A nanobody against the methionine sulfoxide reductase MsrB

The nanobody covers a patch of MsrB where loops surround several strands, presenting aromatic rings, cysteines, small residues with accessible backbone, and a few charged side chains. This target, from Gammaproteobacteria, is an enzyme that repairs oxidized methionine in proteins.

Target sequence: MKKINENLTPEELFVLKDKGTERPFTGKFDSFFEDGIYKCKNCDAELFRSDSKYDAGCGWPSFFEAANEKAIKYKEDNSIFGRPRTEILCASCDGHLGHVFEDGPKEKTGLRYCVNSISIDFDKEKNN

Starting nanobody: QVQLVETGGGLVQAGGSLRLSCAASGRDSSLFGMAWFRQAPGTEREFVALIYYNGNTHYADSVKGRFVISRDNDKNMAYLQMNSLKSEDTAIYYCGALRPDIMPSYSDSGDYDYWGQGTQVTVSS

Co-folded model of the target and the binder:
């Protein structure tokens, strides 16, 4: 992980740095659907747009696409024996965000970016 | 600890219907997601259907349109209504509960912490 924001809490560091997973249905962005931009909690890089957020019902904020082609870094995750997954990282700072799966909306991208709510922050759009 | 118990299996003619039930007991962990998998002899467990706590569902392509998963959160029950049954639906059906400590894929059996004993479904010609 690149330069760590000195103001991160231990809980934020557990996820962003130590690759922890927050408990399902506990994050402030899980049931949150407002217009705006989701940014990395560590470095403020733009990661996801609100128009790609959908209710997957899985207990974590879910998006069907990244904000842009350079927002997300992907890495093979073999930490669970016999269960390979694809980790998603903030491409700017390498902060851990969660995982991406191929079980998302088929009429969109088919992808589900499953994101720890504590790893992101939200900027509300100014639109009237 | 969560314990899962399946009921409702049996012998049925092709084109018929069965309804499977899964009762979950134990503390709190059964609420996240409940799923059905099935296993024919000599094969791996195959994903059938998943229902999350909020009612969102996922189905295997082979059962979509024929099977309906539902749940009753107050009773900690999940149900699988199986319609238009075919001989290839013959299997032991297992109820599973998703791990709450990882972000899961819905179709991978490795993401489920608890399993029932299974109930046999046999579809005759």
């Amino acid at each position: 992980m690149k330069k760590i924001n000195e103001n991160l809490t231990p809980e934020e560091l557990f996820v962003l740095k130590d690759k922890g997973t927050e408990r399902p249905f506990t994050g402030k962005f899980d049931s949150f659907f407002e217009d705006g931009i989701y940014k990395c909690k560590n470095c403020d890089a733009e990661l996801f747009r609100s128009d790609s957020k959908y209710d997957a019902g899985c207990g974590w904020p879910s998006f069907f696409e990244a904000a842009n082609e350079k927002a997300i870094k992907y890495k093979e995750d073999n930490s669970i024996f016999g269960r390979p997954r694809t980790e998603i990282l903030c491409a700017s700072c390498d902060g851990h965000l969660g995982h991406v799966f191929e079980d998302g909306p088929k009429e969109k991208t088919g992808l589900r970016y499953c994101v720890n709510s504590i790893s992101i922050d939200f900027d509300k759009e100014k639109n009237n | 600890q969560v314990q899962l118990v399946e009921t409702g299996g049996g012998l049925v003619q092709a084109g018929g219907s069965l309804r499977l039930s899964c009762a979950a007991s134990g503390r709190d962990s059964s609420l996240f997601g409940m799923a059905w998998f099935r296993q024919a002899p000599g094969t791996e467990r195959e994903f059938v259907a998943l229902i999350y706590y909020n009612g969102n569902t996922h189905y295997a392509d082979s059962v979509k349109g024929r099977f309906v998963i539902s749940r009753d959160n107050d009773k900690n029950m999940a149900y699988l209504q199986m319609n238009s049954l075919k001989s290839e639906d013959t299997a032991i059906y297992y109820c599973g509960a998703l791990r709450p400590d990882i972000m899961p894929s819905y179709s991978d059996s490795g993401d489920y912490d608890y399993w029932g004993q299974g109930t046999q479904v046999t579809v005759s010609s």

Numbering is sequential along each chain and follows no antibody scheme. All structures and effects on binding are computed with a model rather than measured.

At the start, the binder's Phe32, in CDR1, lies against target Pro24, Phe25, Cys58 and Trp60. CDR2 meets target Gly57 and Cys58, while CDR3 crosses the strands and pairs its Asp108 and Asp111 with target Arg83.

Tyr52Leu, in CDR2, is predicted to destabilize the complex greatly. The tyrosine rests against target Cys58, whereas with leucine the model finds no reliable placement for the nanobody. A branched aliphatic side chain may be a poor substitute for a flat ring here, and Tyr52 stays.

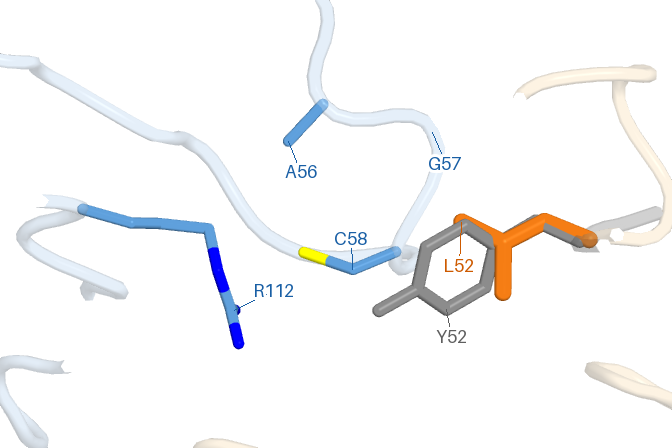
Tyr52Leu is overlaid on the earlier pose, with the old side chain gray, the new one orange, and target Ala56, Gly57, Cys58 and Arg112 blue. Only one of the repeated predictions is pictured each time, with dashes for its possible hydrogen bonds; some don't hold up in repeat predictions, and the text doesn't count them.

Asn56Phe/Asp101Glu is predicted to boost binding. In CDR2, Asn56 only grazes target Ala56 and Gly57, while the phenylalanine covers both and reaches Asp55. In CDR3, either acid at position 101 just brushes target Thr21. The ring lying over small loop residues is the likelier cause, although neither change is tested alone. Both carry forward in the best design so far.

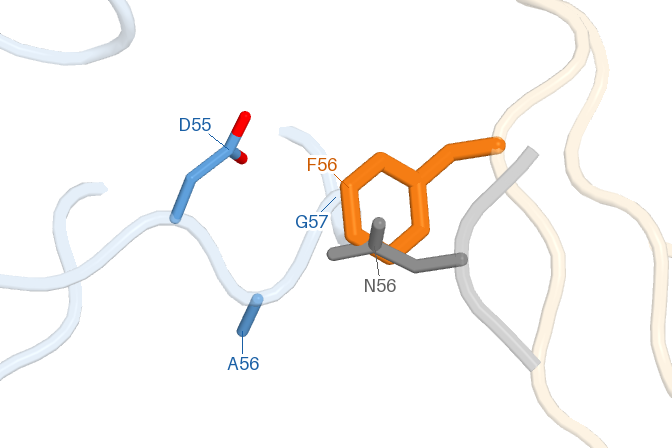
Asn56Phe is shown beside target Asp55, Ala56 and Gly57.

Pro104Ile/Tyr112Arg, both in CDR3, is predicted to diminish binding sharply. The backbone of binder Pro104 hydrogen-bonds to target Arg112, and binder Tyr112 lies at the fringe of target Arg83. The mutant has no dependable bound structure. A loosened loop or repulsion between arginines could be responsible, and the pair is dropped.

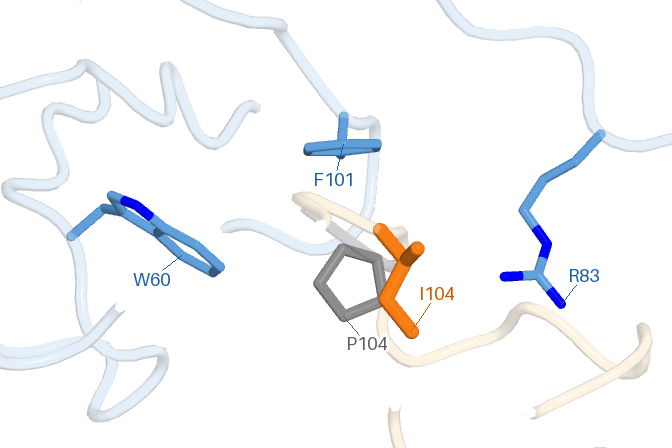
Pro104Ile appears with target Trp60, Arg83 and Phe101.

For Asn54Phe/Tyr112His, the prediction is a much less stable complex. Binder Asn54 now sits against target Phe25, and Tyr112 hardly reaches target Arg83. After the changes, the docking is uncertain. A ring at 54 may crowd the target, but its effect cannot be separated from the histidine's, and neither is kept.

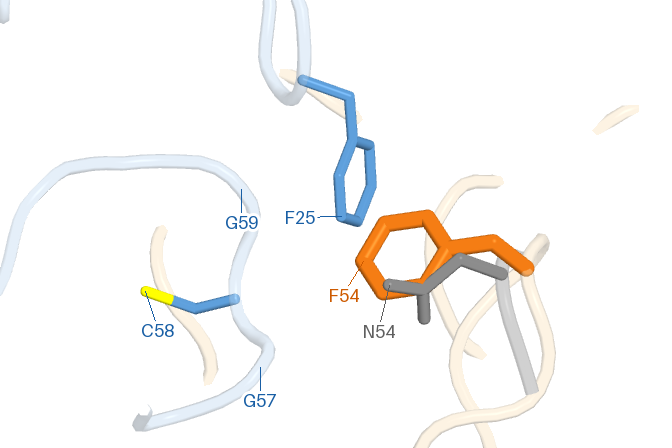
Asn54Phe is overlaid on the earlier pose near target Phe25, Gly57 and Cys58.

Tyr112Trp alone is predicted to destabilize the complex severely, leaving no convincing binding arrangement. The tyrosine's marginal contact with target Arg83 does not explain so large a loss. Perhaps it supports the shape of CDR3, which would fit the poor showing of the arginine and histidine mutants too. Tyr112 remains.

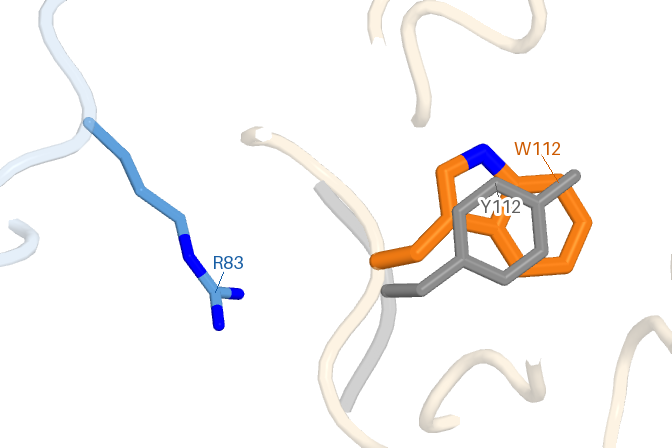
Tyr112Trp is drawn next to target Arg83.

Asn54Leu/Phe56Leu is predicted to weaken binding greatly. It replaces the CDR2 side chains that meet target Phe25 and the stretch from Asp55 to Gly57, and the model can no longer place the binder with confidence. Hydrophobic character alone seems insufficient for this pair of sites, so Asn54 and Phe56 stay.

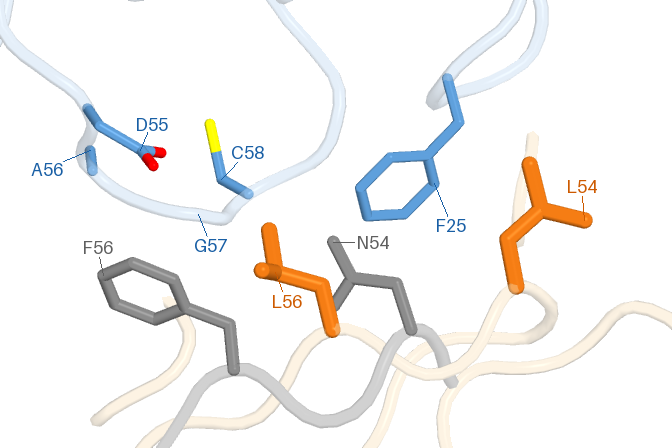
Asn54Leu/Phe56Leu is shown with target Phe25 and Asp55 through Cys58.

Tyr53Ile/Glu101Gly is predicted to stabilize the complex. Binder Tyr53 has no consistent target partner, but isoleucine settles against target Phe25, a natural match for a nonpolar side chain. Position 101 still only skims target Thr21, and binder Arg99 gains contact with target Ile80. The benefit may come from the new packing, from glycine letting CDR3 adjust, or from both. This becomes the best design so far.

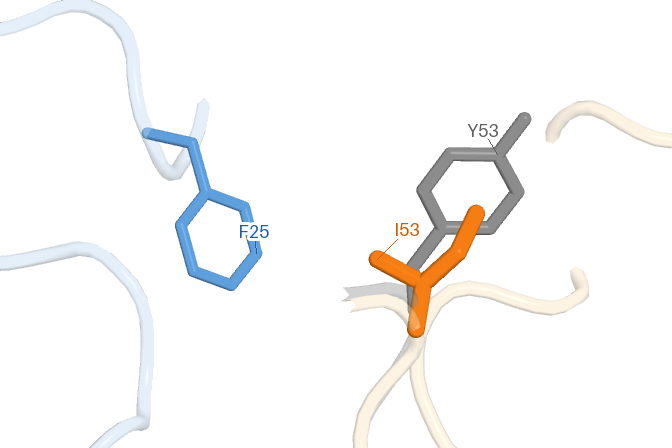
Tyr53Ile appears beside target Phe25.

Met103Pro, in CDR3, is predicted to diminish binding. The methionine reaches among target Thr21, Trp60, Gly98, Phe101, Cys114, Val115 and Asn116. Proline loses Gly98, Val115 and Asn116, probably because it is too short to fill this pocket. Binder Arg99, Pro104 and Asp108 also lose packing, and new hydrogen bonds to target Asp103 and Arg83 apparently do not compensate. Methionine is retained.

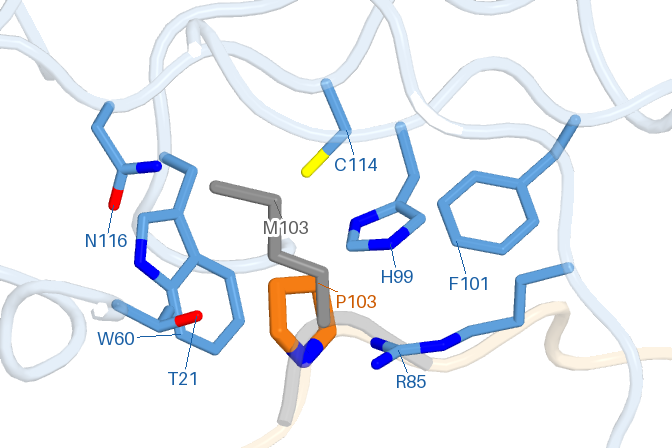
Met103Pro is shown among target Thr21, Trp60, Phe101, Cys114 and Asn116.

With Tyr52Arg/Pro104His, predicted binding falls steeply. Binder Tyr52 had covered target Gly57 and Cys58, while Pro104 lay against target Trp60 and hydrogen-bonded to Arg112 through its backbone. No trustworthy complex emerges for the mutant, which is set aside. More polar side chains may suit these packing sites badly, though either change could dominate.

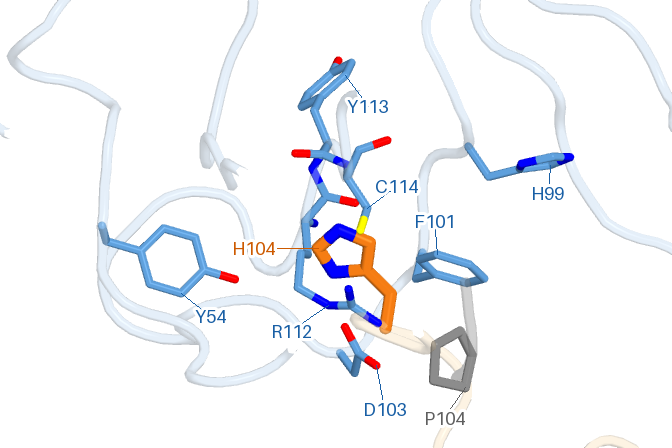
Pro104His is overlaid on the earlier pose near target His99, Phe101, Asp103 and Arg112.

Met103Arg is predicted to destabilize the complex drastically. Where methionine nestled among target Trp60, Phe101 and Cys114, arginine yields no settled binding mode. A likely reason is the cost of burying a charge in a largely nonpolar pocket near target Arg85. Together with the proline result, this suggests a need for both length and neutrality, and Met103 stays.

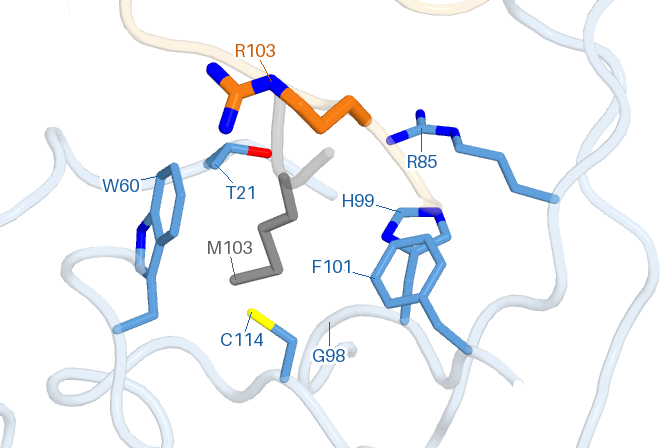
Met103Arg is overlaid on the earlier pose among target Trp60, Arg85, His99, Phe101 and Cys114.

Tyr52Phe is predicted to boost binding. The ring keeps its place on target Gly57 and Cys58, shedding only the hydroxyl. Hydrogen bonds appear elsewhere: binder Asn54 to the backbone of target Gly57, the binder's Met103 backbone to target Arg85, and binder Ser105 to target Arg83. Unlike leucine, phenylalanine preserves the flat face, and losing the hydroxyl may let the loops seat more closely. The change joins the best design so far.

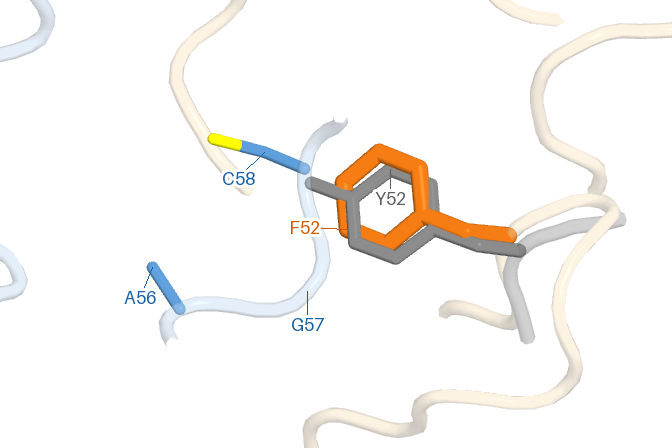
Tyr52Phe is drawn with target Ala56, Gly57 and Cys58.

Arg99Phe/Tyr106Thr, in CDR3, is predicted to diminish binding greatly. Phenylalanine at 99 loses the arginine's contact with target Ile80. Threonine at 106 packs and hydrogen-bonds with target Asp103 but lacks the tyrosine's reach to target Arg112 and the Ala56 backbone. The hydrogen bonds gained with Phe52 also vanish. These losses seem to outweigh new links from binder Gly110 and Asp113 to target Arg83, and the pair is discarded.

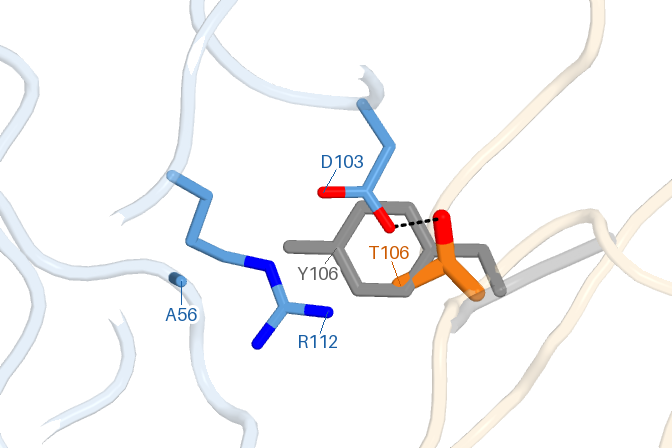
Tyr106Thr appears with target Ala56, Asp103 and Arg112.

Phe32Ser/Asn54Trp brings a large predicted loss of stability. Serine removes the ring that spans target Pro24, Phe25, Cys58 and Trp60, while tryptophan replaces the small amide bonded to the backbone of target Gly57. The model cannot dock this mutant reliably, so a gap at one site and crowding at the other remain conjectures. Neither change is adopted.

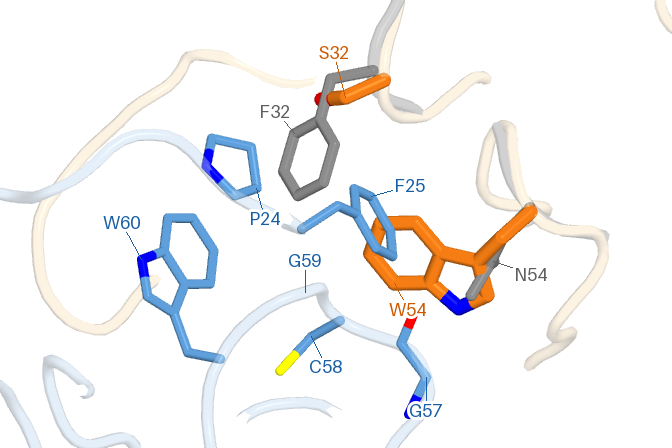
Phe32Ser/Asn54Trp is overlaid on the earlier pose near target Pro24, Phe25, Gly57, Cys58 and Trp60.

Phe52Trp/His58Gln, both in CDR2, is predicted to destabilize the complex strongly. The local contacts survive: tryptophan still meets target Gly57 and Cys58, and glutamine, like histidine, bonds to the backbone of target Ala56. However, binder Asn54, Ser105 and Tyr106 lose their hydrogen bonds to target Gly57, Arg83 and Arg112, respectively, although Tyr106 gains one to the backbone of target Asp103. The larger ring may shift its neighbors, but it is not tested alone. Phe52 and His58 stay.

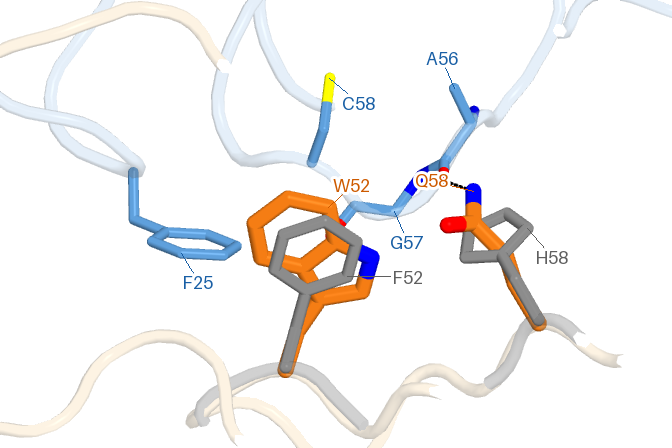
Phe52Trp/His58Gln is shown with target Phe25, Ala56, Gly57 and Cys58.

Tyr106Leu is predicted to diminish binding. Leucine keeps the packing against target Asp103 and Arg112 and the backbone hydrogen bond to Asp103. It cannot make the tyrosine's bonds to target Arg112 and the Ala56 backbone, and binder Asn54 loses its bond to target Gly57. Since the shorter threonine also misses those partners, the site seems to favor a hydroxyl held at a ring's length. Tyrosine is kept.

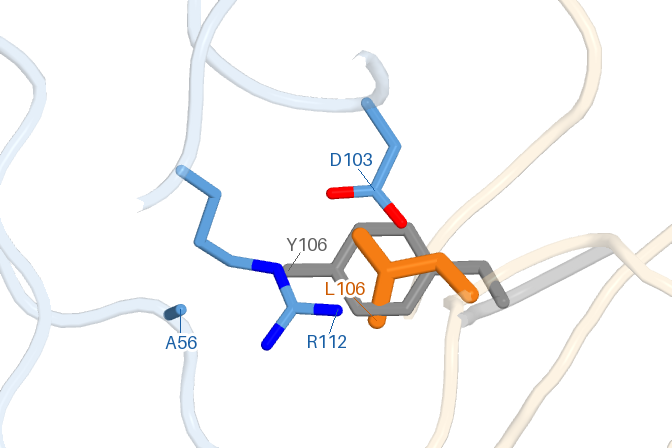
Tyr106Leu is drawn beside target Ala56, Asp103 and Arg112.

Phe32Ile/Pro104Phe is predicted to destabilize the complex. Isoleucine at 32 holds on to target Phe25 but loses Pro24, Cys58 and Trp60, whereas phenylalanine at 104 preserves the proline's contacts with target Trp60 and Arg112. Contacts around target Arg83 rearrange, and binder Asn54 again loses its hydrogen bond. Reduced coverage at 32 is a plausible but unisolated cause, and the pair is not kept.

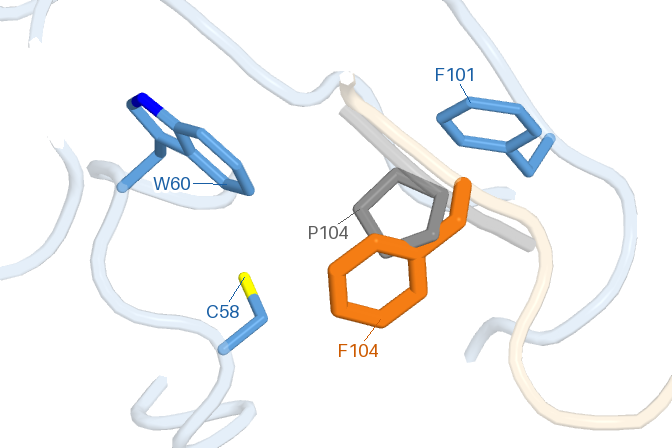
Pro104Phe appears with target Cys58, Trp60 and Phe101.

The best design overall carries Tyr52Phe/Tyr53Ile/Asn56Phe/Asp101Gly. It is predicted to bind far better than the starting nanobody, and its interface is modelled with confidence.

Final sequence: QVQLVETGGGLVQAGGSLRLSCAASGRDSSLFGMAWFRQAPGTEREFVALIFINGFTHYADSVKGRFVISRDNDKNMAYLQMNSLKSEDTAIYYCGALRPGIMPSYSDSGDYDYWGQGTQVTVSS

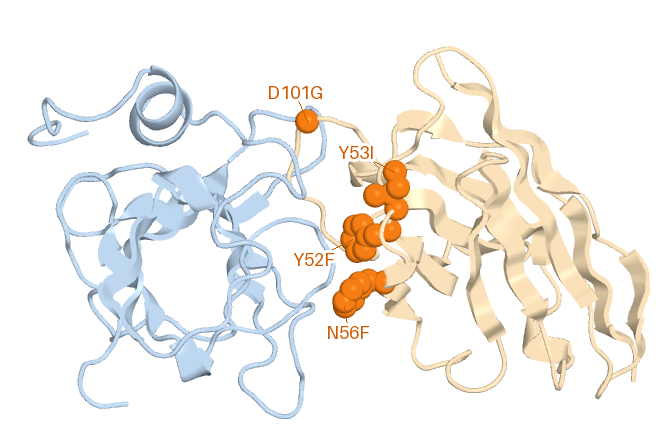
The whole final complex shows the target in pale blue and the binder in pale orange, with side chains that differ from the start as orange spheres.

Against this surface, the predictions favor a long, uncharged side chain at binder position 103, with methionine reaching target Trp60, Phe101 and Cys114. They favor phenylalanine at 52 over target Gly57 and Cys58, and tyrosine at 106 bridging target Ala56, Asp103 and Arg112. Binder Tyr112 is worth preserving despite its slight contact. Evidence from paired changes also supports the binder's broad rings at 32 and 56, isoleucine at 53 against target Phe25, a small hydrogen-bonding asparagine at 54, glycine at 101 and proline at 104. Binder Asp108 and Asp111 form salt bridges with target Arg83, though neither is varied.

The predictions argue against charge or proline at 103, leucine at 52 or 106, and tryptophan at 112. Less directly, they disfavor extra bulk at 52 or 54 and a smaller side chain at 32.